User: The target is a bacterial DUF2442 domain-containing protein, or possibly one domain of it.

Target sequence: MTRVSSPSPVFVKALENYRLFLRFDNQEERIFDVTPYLKDTFFASLANPVIFNTVKTNGLTVEWMGNIDICPDELYENSKPL

Starting design, a 73-residue minibinder: MSAVEEVIAILERALKEGESPEEKEAGLNEAIEFARKYKLKKTEEIAREAAERPELSAGSKIFFMIKRLKAAQ

This is the structural model for those sequences.
């Protein structure tokens, strides 16, 4: 039996207050709050809105400039449906 | 400190102190080697989940593993 992987985002839009609107390849639309991640040194530069607003999908997940990305499992499991 | 807590400590150091992708990757590999040596099955499963996505940065894989391991304790 193969492991079922989390859906991948096919659309992302930066919102106010460090949130992302995401549409996944299973057609779900969800909101992901990046704020809890900003205390981690790997994600800390996302607090700069210039960097935060560079978010884009890459076919597997979202990424920002500076080679910052996040596992799609994290995006899906810790986002909330609209 | 348990063996899983030691893996978490290795991963946290790599994420915080690894200044380059290569340094982060080395720490990730150290944690995985520790898990294999001490036969930490849950840790090995989580590492396989991260490895299934070779396109992900070392940093995101380390963060993923830390979060999963803490949730499993």
């Amino acid at each position: 039996m193969t492991r079922v992987s989390s859906p991948s985002p096919v659309f992302v839009k930066a919102l106010e207050n460090y949130r992302l609107f995401l549409r996944f390849d299973n057609q779900e639309e969800r909101i992901f709050d990046v704020t809890p991640y900003l205390k981690d040194t790997f994600f800390a530069s996302l607090a700069n809105p210039v960097i935060f607003n560079t978010v884009k999908t890459n076919g597997l997940t979202v990424e920002w400039m500076g080679n910052i990305d996040i596992c799609p499992d994290e995006l899906y499991e810790n986002s909330k449906p609209l | 400190m348990s063996a899983v807590e030691e893996v978490i400590a290795i991963l946290e150091r790599a994420l915080k102190e690894g200044e380059s992708p290569e340094e982060k990757e080395a720490g990730l590999n150290e944690a995985i080697e520790f898990a294999r040596k001490y036969k930490l099955k849950k840790t090995e499963e989580i590492a396989r989940e991260a490895a299934e996505r070779p396109e992900l940065s070392a940093g995101s894989k380390i963060f993923f593993m830390i979060k999963r391991l803490k949730a499993a304790q």

What is the site like?

Model: The target offers aromatic side chains (Tyr37, Phe42, Phe43), a loop surface formed by Leu60, Ile70 and Cys71, and acidic groups including Asp69, Asp73 and Glu74. The binder meets it mainly with helix 4 and the preceding loop. All structures and outcomes here are computed, and none is measured.

User: The first trial is L56A, in that binder loop. What happens?

Model: It is predicted to bind more weakly than the starting design. Leu56 rests against the target's Leu60, Cys71 and Pro72, and with alanine the model cannot place the binder reliably. A methyl group probably covers too little of this nonpolar patch.

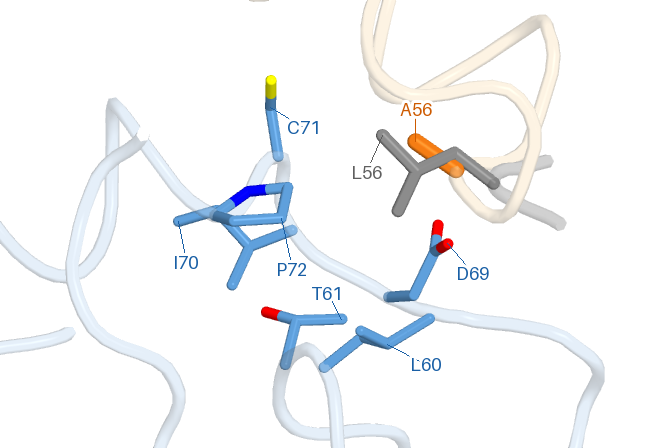
L56A near the target's Leu60, Cys71 and Pro72, with the old side chain gray, the new one orange and target residues blue. The close-ups each come from a single predicted structure, whose polar contacts are dashed; only those that persist from model to model count as bonds in the text.

User: What about G59S, in helix 4?

Model: The modelled interface deteriorates sharply. Gly59 only grazes the target's Phe42, and serine leaves the binding arrangement uncertain. The helix may approach too closely here to admit even a small side chain.

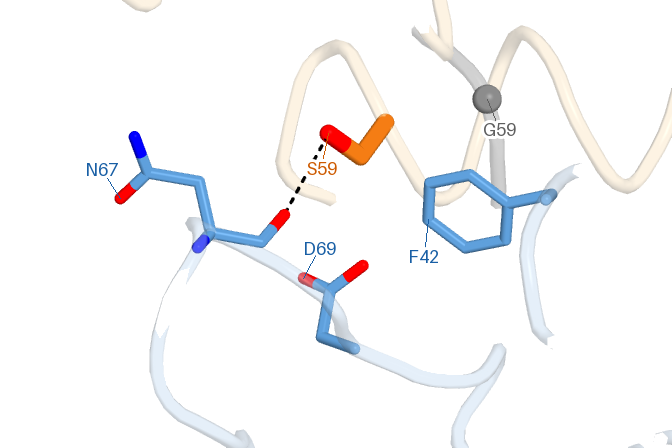
G59S with the target's Phe42, Asn67 and Asp69.

User: And R53A, in the loop?

Model: That is a predicted loss. Arg53 forms a salt bridge with the target's Asp73 and lies against its Leu60 and Pro72. Alanine keeps none of this, and the binder's Phe64 also loses touch with Asp73. Removing a like charge near the target's Arg3 and gaining a hydrogen bond from the binder's Ser60 to the Asp69 backbone apparently do not compensate.

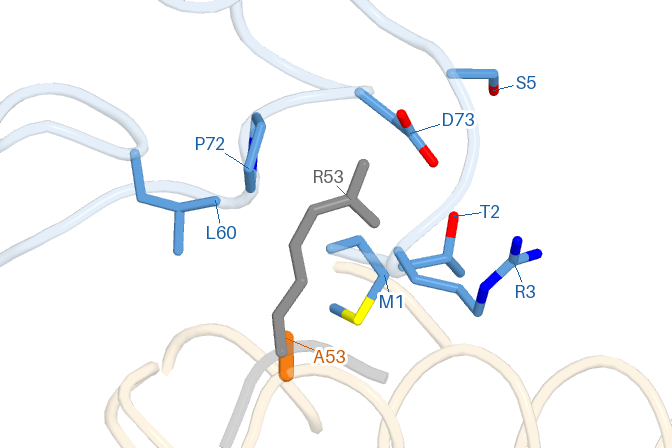
R53A with the target's Arg3, Leu60, Pro72 and Asp73.

User: How do K16M in helix 1 and F63V in helix 4 fare together?

Model: This variant is much less likely to bind, by the model, and has no dependable placement. Lys16 merely brushes the target's Thr41, whereas Phe63 nestles among its Tyr37, Asp40, Phe43 and Glu74. Losing that ring is the likelier cause, though neither edit is tried alone.

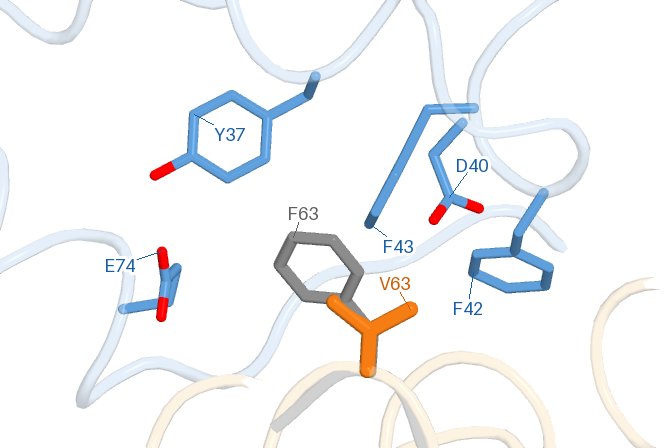
F63V laid onto the earlier pose, with the target's Tyr37, Asp40, Phe43 and Glu74.

User: What comes of R53H in the loop with K61Y in helix 4?

Model: A large predicted loss, with the docking unresolved. Histidine is shorter than arginine and mostly neutral, so it is a poor partner for the target's Asp73. Lys61 has no lasting target contact to lose, but the bulk of tyrosine could also contribute.

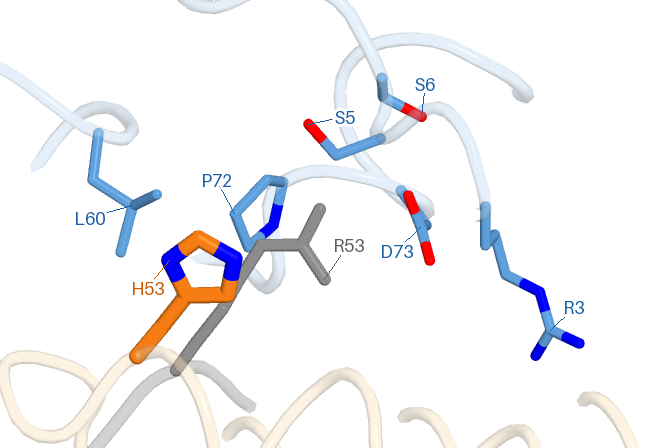
R53H with the target's Arg3, Leu60, Pro72 and Asp73.

User: Next are E49D in helix 3 and S60I in helix 4.

Model: The design is expected to be a far weaker binder. Glu49 pairs with the target's Arg3, while Ser60 hydrogen-bonds to its Asp69 and sits against Ile70. No clear arrangement emerges afterwards. Aspartate may fall short, or branched isoleucine may crowd the target's loop.

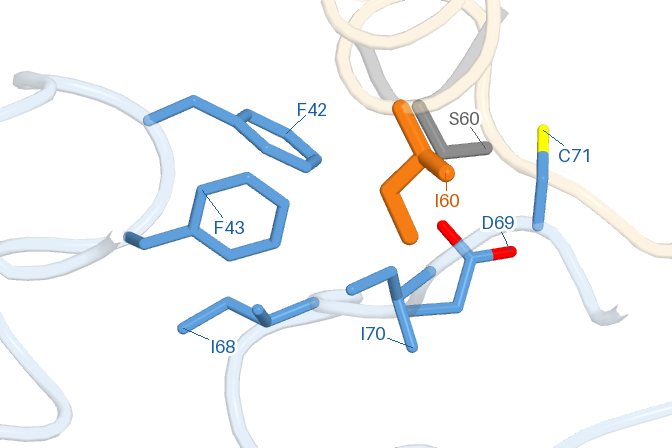
S60I laid onto the earlier pose, with the target's Asp69, Ile70 and Cys71.

User: And E49P with G59F?

Model: The modelled interface deteriorates badly, leaving no trustworthy placement. Proline gives up the salt bridge to the target's Arg3 and can distort helix 3. Phenylalanine adds a ring beside the target's Phe42, where even serine fares poorly. Either could be responsible.

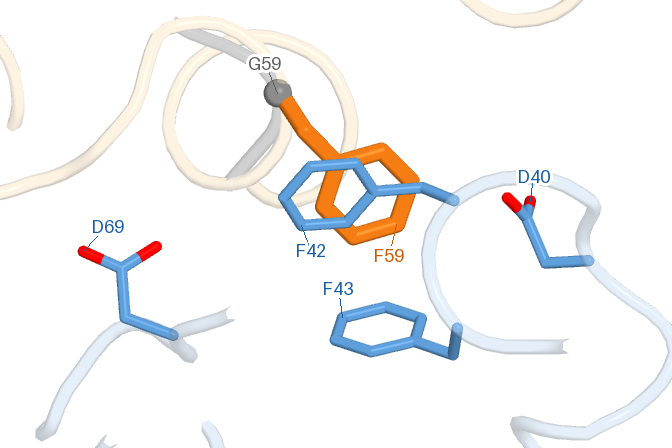
G59F laid onto the earlier pose, with the target's Phe42, Phe43 and Asp69.

User: What does K61V do?

Model: It is predicted to bind more tightly, and becomes the running best. Lys61 has no persistent target contact, while valine lightly touches the target's Cys71. Meanwhile the binder's Leu56 loses contact with Pro72, and its Arg68 comes near the target's like-charged Arg3. A compact nonpolar group may suit this edge, but the contacts do not really explain the gain.

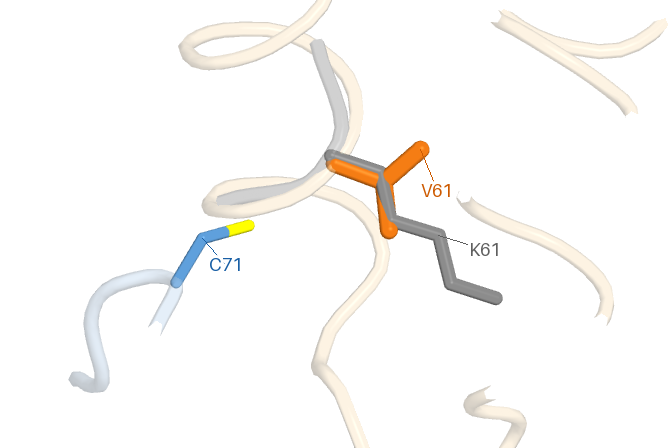
K61V beside the target's Cys71.

User: With Val61 carried forward, what about L56R?

Model: Predicted binding is much weaker than for the running best. Leu56 covers the target's Leu60 and Cys71, and with arginine the binder finds no settled position. A long, charged side chain presumably fits that nonpolar patch poorly, despite the acidic residues nearby.

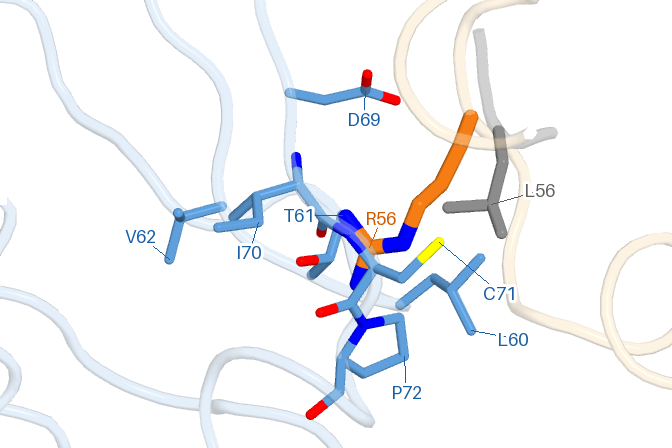
L56R laid onto the earlier pose, with the target's Leu60, Cys71 and Pro72.

User: How about S60A and F64Y, both in helix 4?

Model: The modelled interface improves, and both edits join Val61 in the running best. Ala60 stays against the target's Asp69 and Ile70 without serine's hydrogen bond, and Tyr64 lies on Cys71 and Asp73 as phenylalanine does. The binder's Arg68 loses its salt bridges to the target's Asp73 and Glu77. Alanine's preference for helices may help, but the contacts offer no clear reason, and this trial cannot divide the credit.

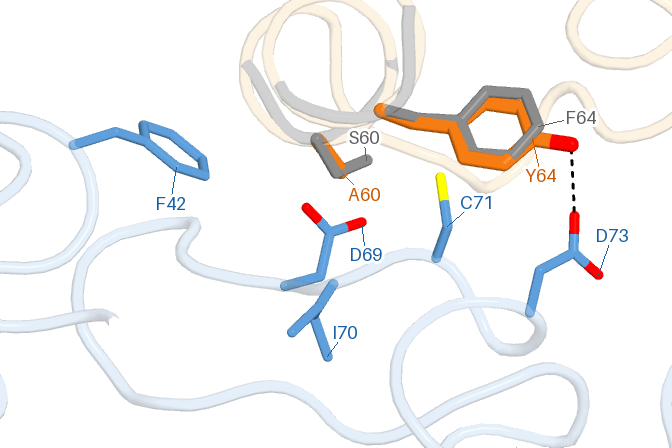
S60A and F64Y with the target's Asp69, Ile70, Cys71 and Asp73.

User: What follows from K67E, further along that helix?

Model: The design is far less likely to bind, by the model. Lys67 lies along the target's Glu74 and forms a salt bridge with it. Glutamate would put two negative charges together, which probably explains why no reliable complex appears.

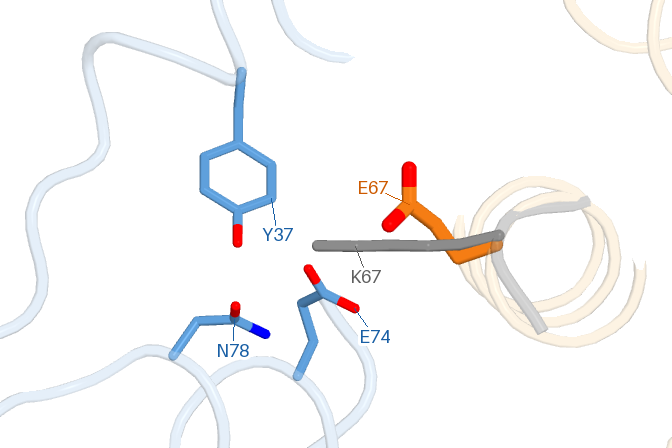
K67E laid onto the earlier pose, with the target's Tyr37, Glu74 and Asn78.

User: And K24V, in helix 2?

Model: The predicted loss is large. Lys24 leans on the target's Phe42, whereas valine makes no lasting contact. Lysine's long hydrocarbon stem can serve as a packing surface, and valine seems too short to reach the ring.

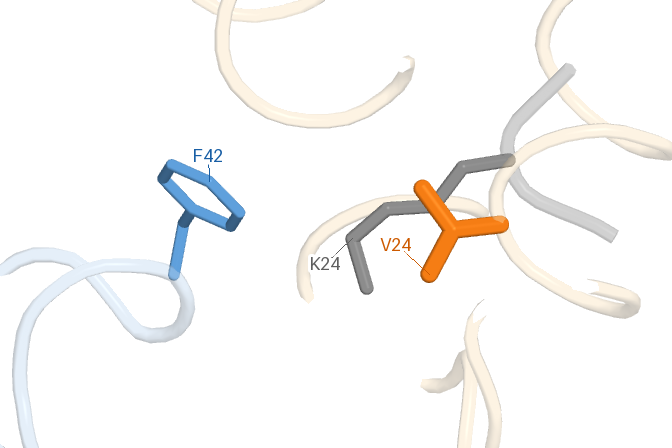
K24V beside the target's Phe42.

User: What happens with Y64K?

Model: It is expected to be a weaker binder. Tyr64 rests on the target's Cys71 and Asp73. Lysine still touches Cys71 and adds salt bridges to Asp73, Glu74 and Glu77. The binder's Leu56 regains Pro72, but its Phe63 loses Glu74. Exposed charge pairs compete with water, so they may be worth less here than a broad ring.

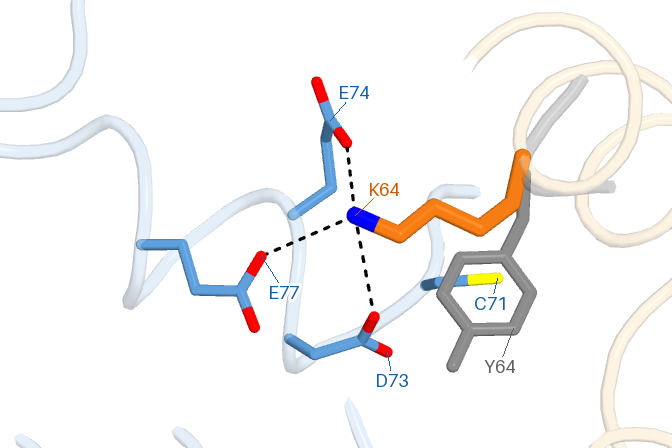
Y64K with the target's Cys71, Asp73, Glu74 and Glu77.

User: Then L56H with A60I?

Model: The modelled interface deteriorates severely, and the binder's position becomes uncertain. Polar histidine replaces leucine against the target's Leu60 and Cys71, while isoleucine adds bulk against its Asp69 and Ile70. Both are plausible causes, since each resembles an earlier setback.

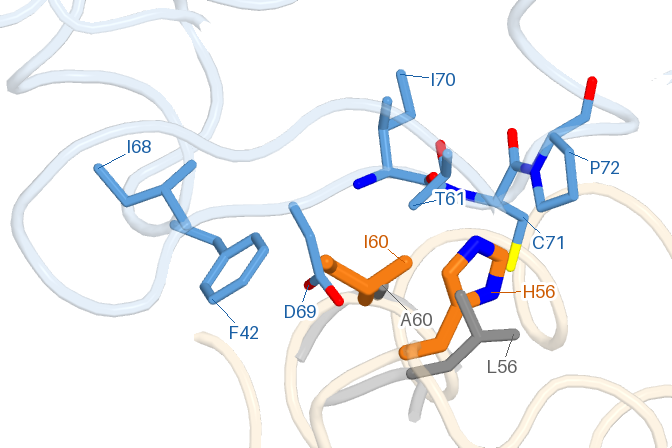
L56H and A60I laid onto the earlier pose, with the target's Asp69, Ile70 and Cys71.

User: How do Y64F and K67R compare?

Model: Predicted binding is essentially unchanged, so the running best stays. Phe64 keeps the contacts with the target's Cys71 and Asp73. Arg67 preserves the salt bridge to Glu74 and adds a hydrogen bond to Asn78, while the binder's Arg68 pairs with Glu77 again. Keeping a ring and a positive charge appears sufficient, although opposing effects could cancel.

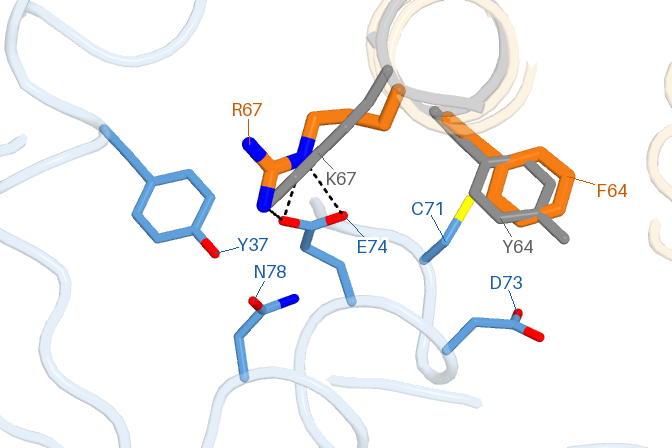
Y64F and K67R with the target's Cys71, Asp73, Glu74 and Asn78.

User: What about L15Y in helix 1 with S57K in the loop?

Model: The pair brings a large predicted loss. Originally Leu15 touches the target's Phe42, and Ser57 hydrogen-bonds to its Asp69 through both backbone and side chain. The variant docks differently, with Tyr15 skimming Cys71, Pro72 and Asp73, and Lys57 pairing with Glu77. Either larger side chain may have unseated the original arrangement.

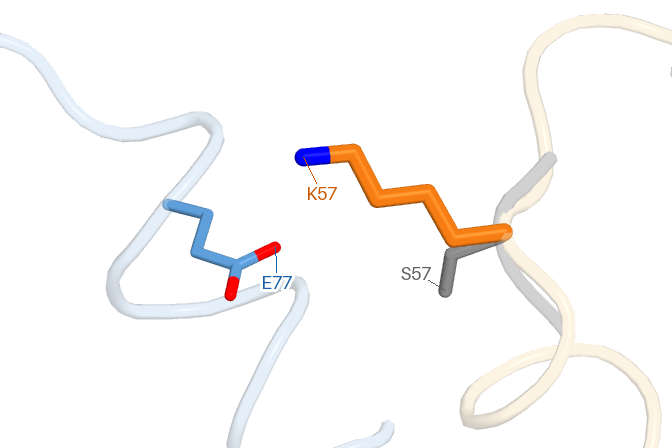
S57K near the target's Glu77, with the old binder laid onto the new pose.

User: And L56E with Y64M?

Model: This design is predicted to bind far more weakly, with no convincing placement. Glutamate brings negative charge to the nonpolar patch near the target's Asp69, and methionine removes the ring over its Cys71 and Asp73. Their separate effects are unknown.

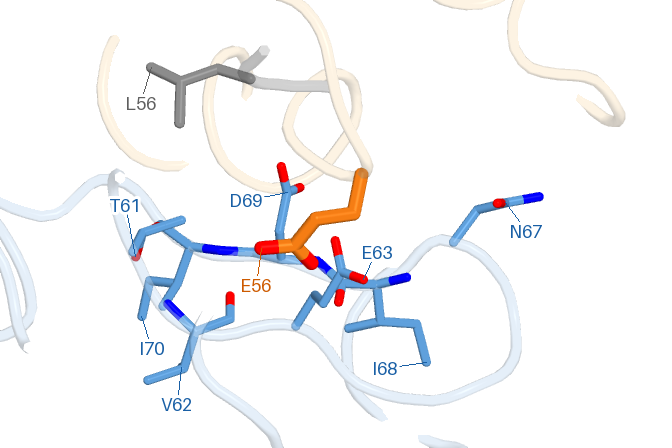
L56E laid onto the earlier pose, with the target's Thr61, Asp69 and Ile70.

User: What does G59R do?

Model: Binding becomes much less likely, by the model. Glycine's light touch on the target's Phe42 gives way to an unresolved complex. Serine, phenylalanine in a paired edit, and now arginine all fare badly, suggesting a shortage of space whatever the chemistry.

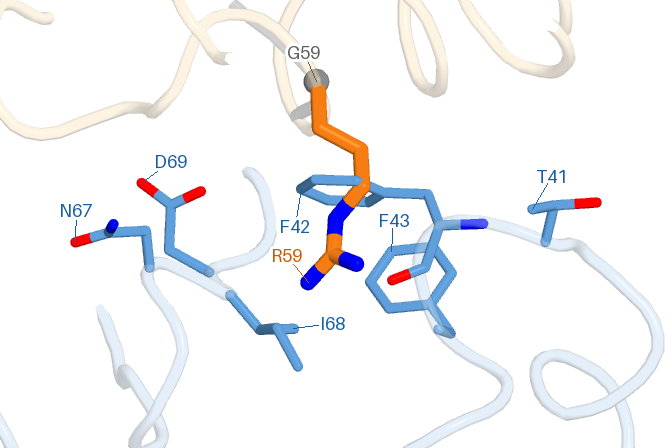
G59R laid onto the earlier pose, with the target's Phe42, Phe43 and Asp69.

User: How about L56Y with K67I?

Model: It is expected to be a much weaker binder, and its docking is uncertain. Tyrosine may be too bulky for leucine's place against the target's Leu60 and Cys71, while isoleucine cannot form a salt bridge with Glu74. The trial does not separate these explanations.

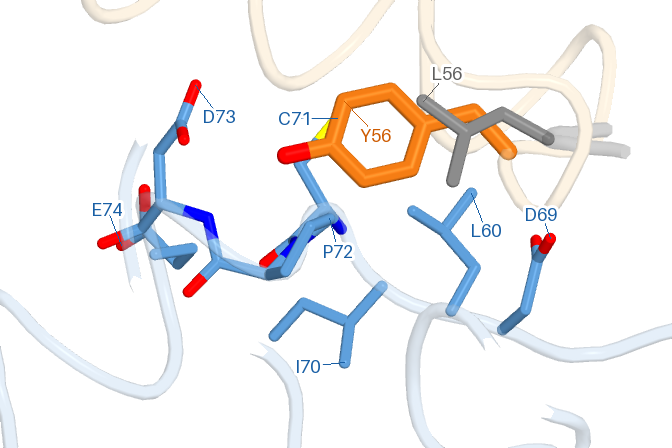
L56Y laid onto the earlier pose, with the target's Leu60, Cys71 and Pro72.

User: Which design is best overall?

Model: The one carrying S60A, K61V and F64Y. It is predicted to bind far more tightly than the start, and its interface is modelled with confidence.

Final design: MSAVEEVIAILERALKEGESPEEKEAGLNEAIEFARKYKLKKTEEIAREAAERPELSAGAVIFYMIKRLKAAQ

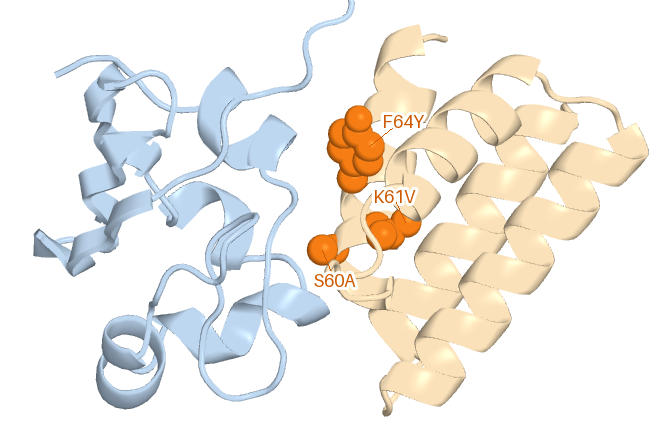
The whole final complex, with the target pale blue, the binder pale orange and side chains that differ from the start as orange spheres.

User: What does this target want from a binder?

Model: The predictions favor a close-fitting helix 4 and preceding loop. On the binder, that means leucine at 56 against the target's Leu60 and Cys71, glycine at 59 beside Phe42, and a small residue such as alanine at 60 against Asp69 and Ile70. Valine is preferred to lysine at 61, and an aromatic ring at 64 covers Cys71 and Asp73. The binder's Phe63, Ser57 and Leu15 also look worth keeping, though each is changed only in a paired edit.

Around that core, the predictions favor arginine at 53 for the target's Asp73, lysine or arginine at 67 for Glu74, and lysine's reach at 24 for Phe42. They argue against any side chain at 59, bulk at 60, shrinking or charging position 56, negative charge at 67, and trading the ring at 64 for extra salt bridges.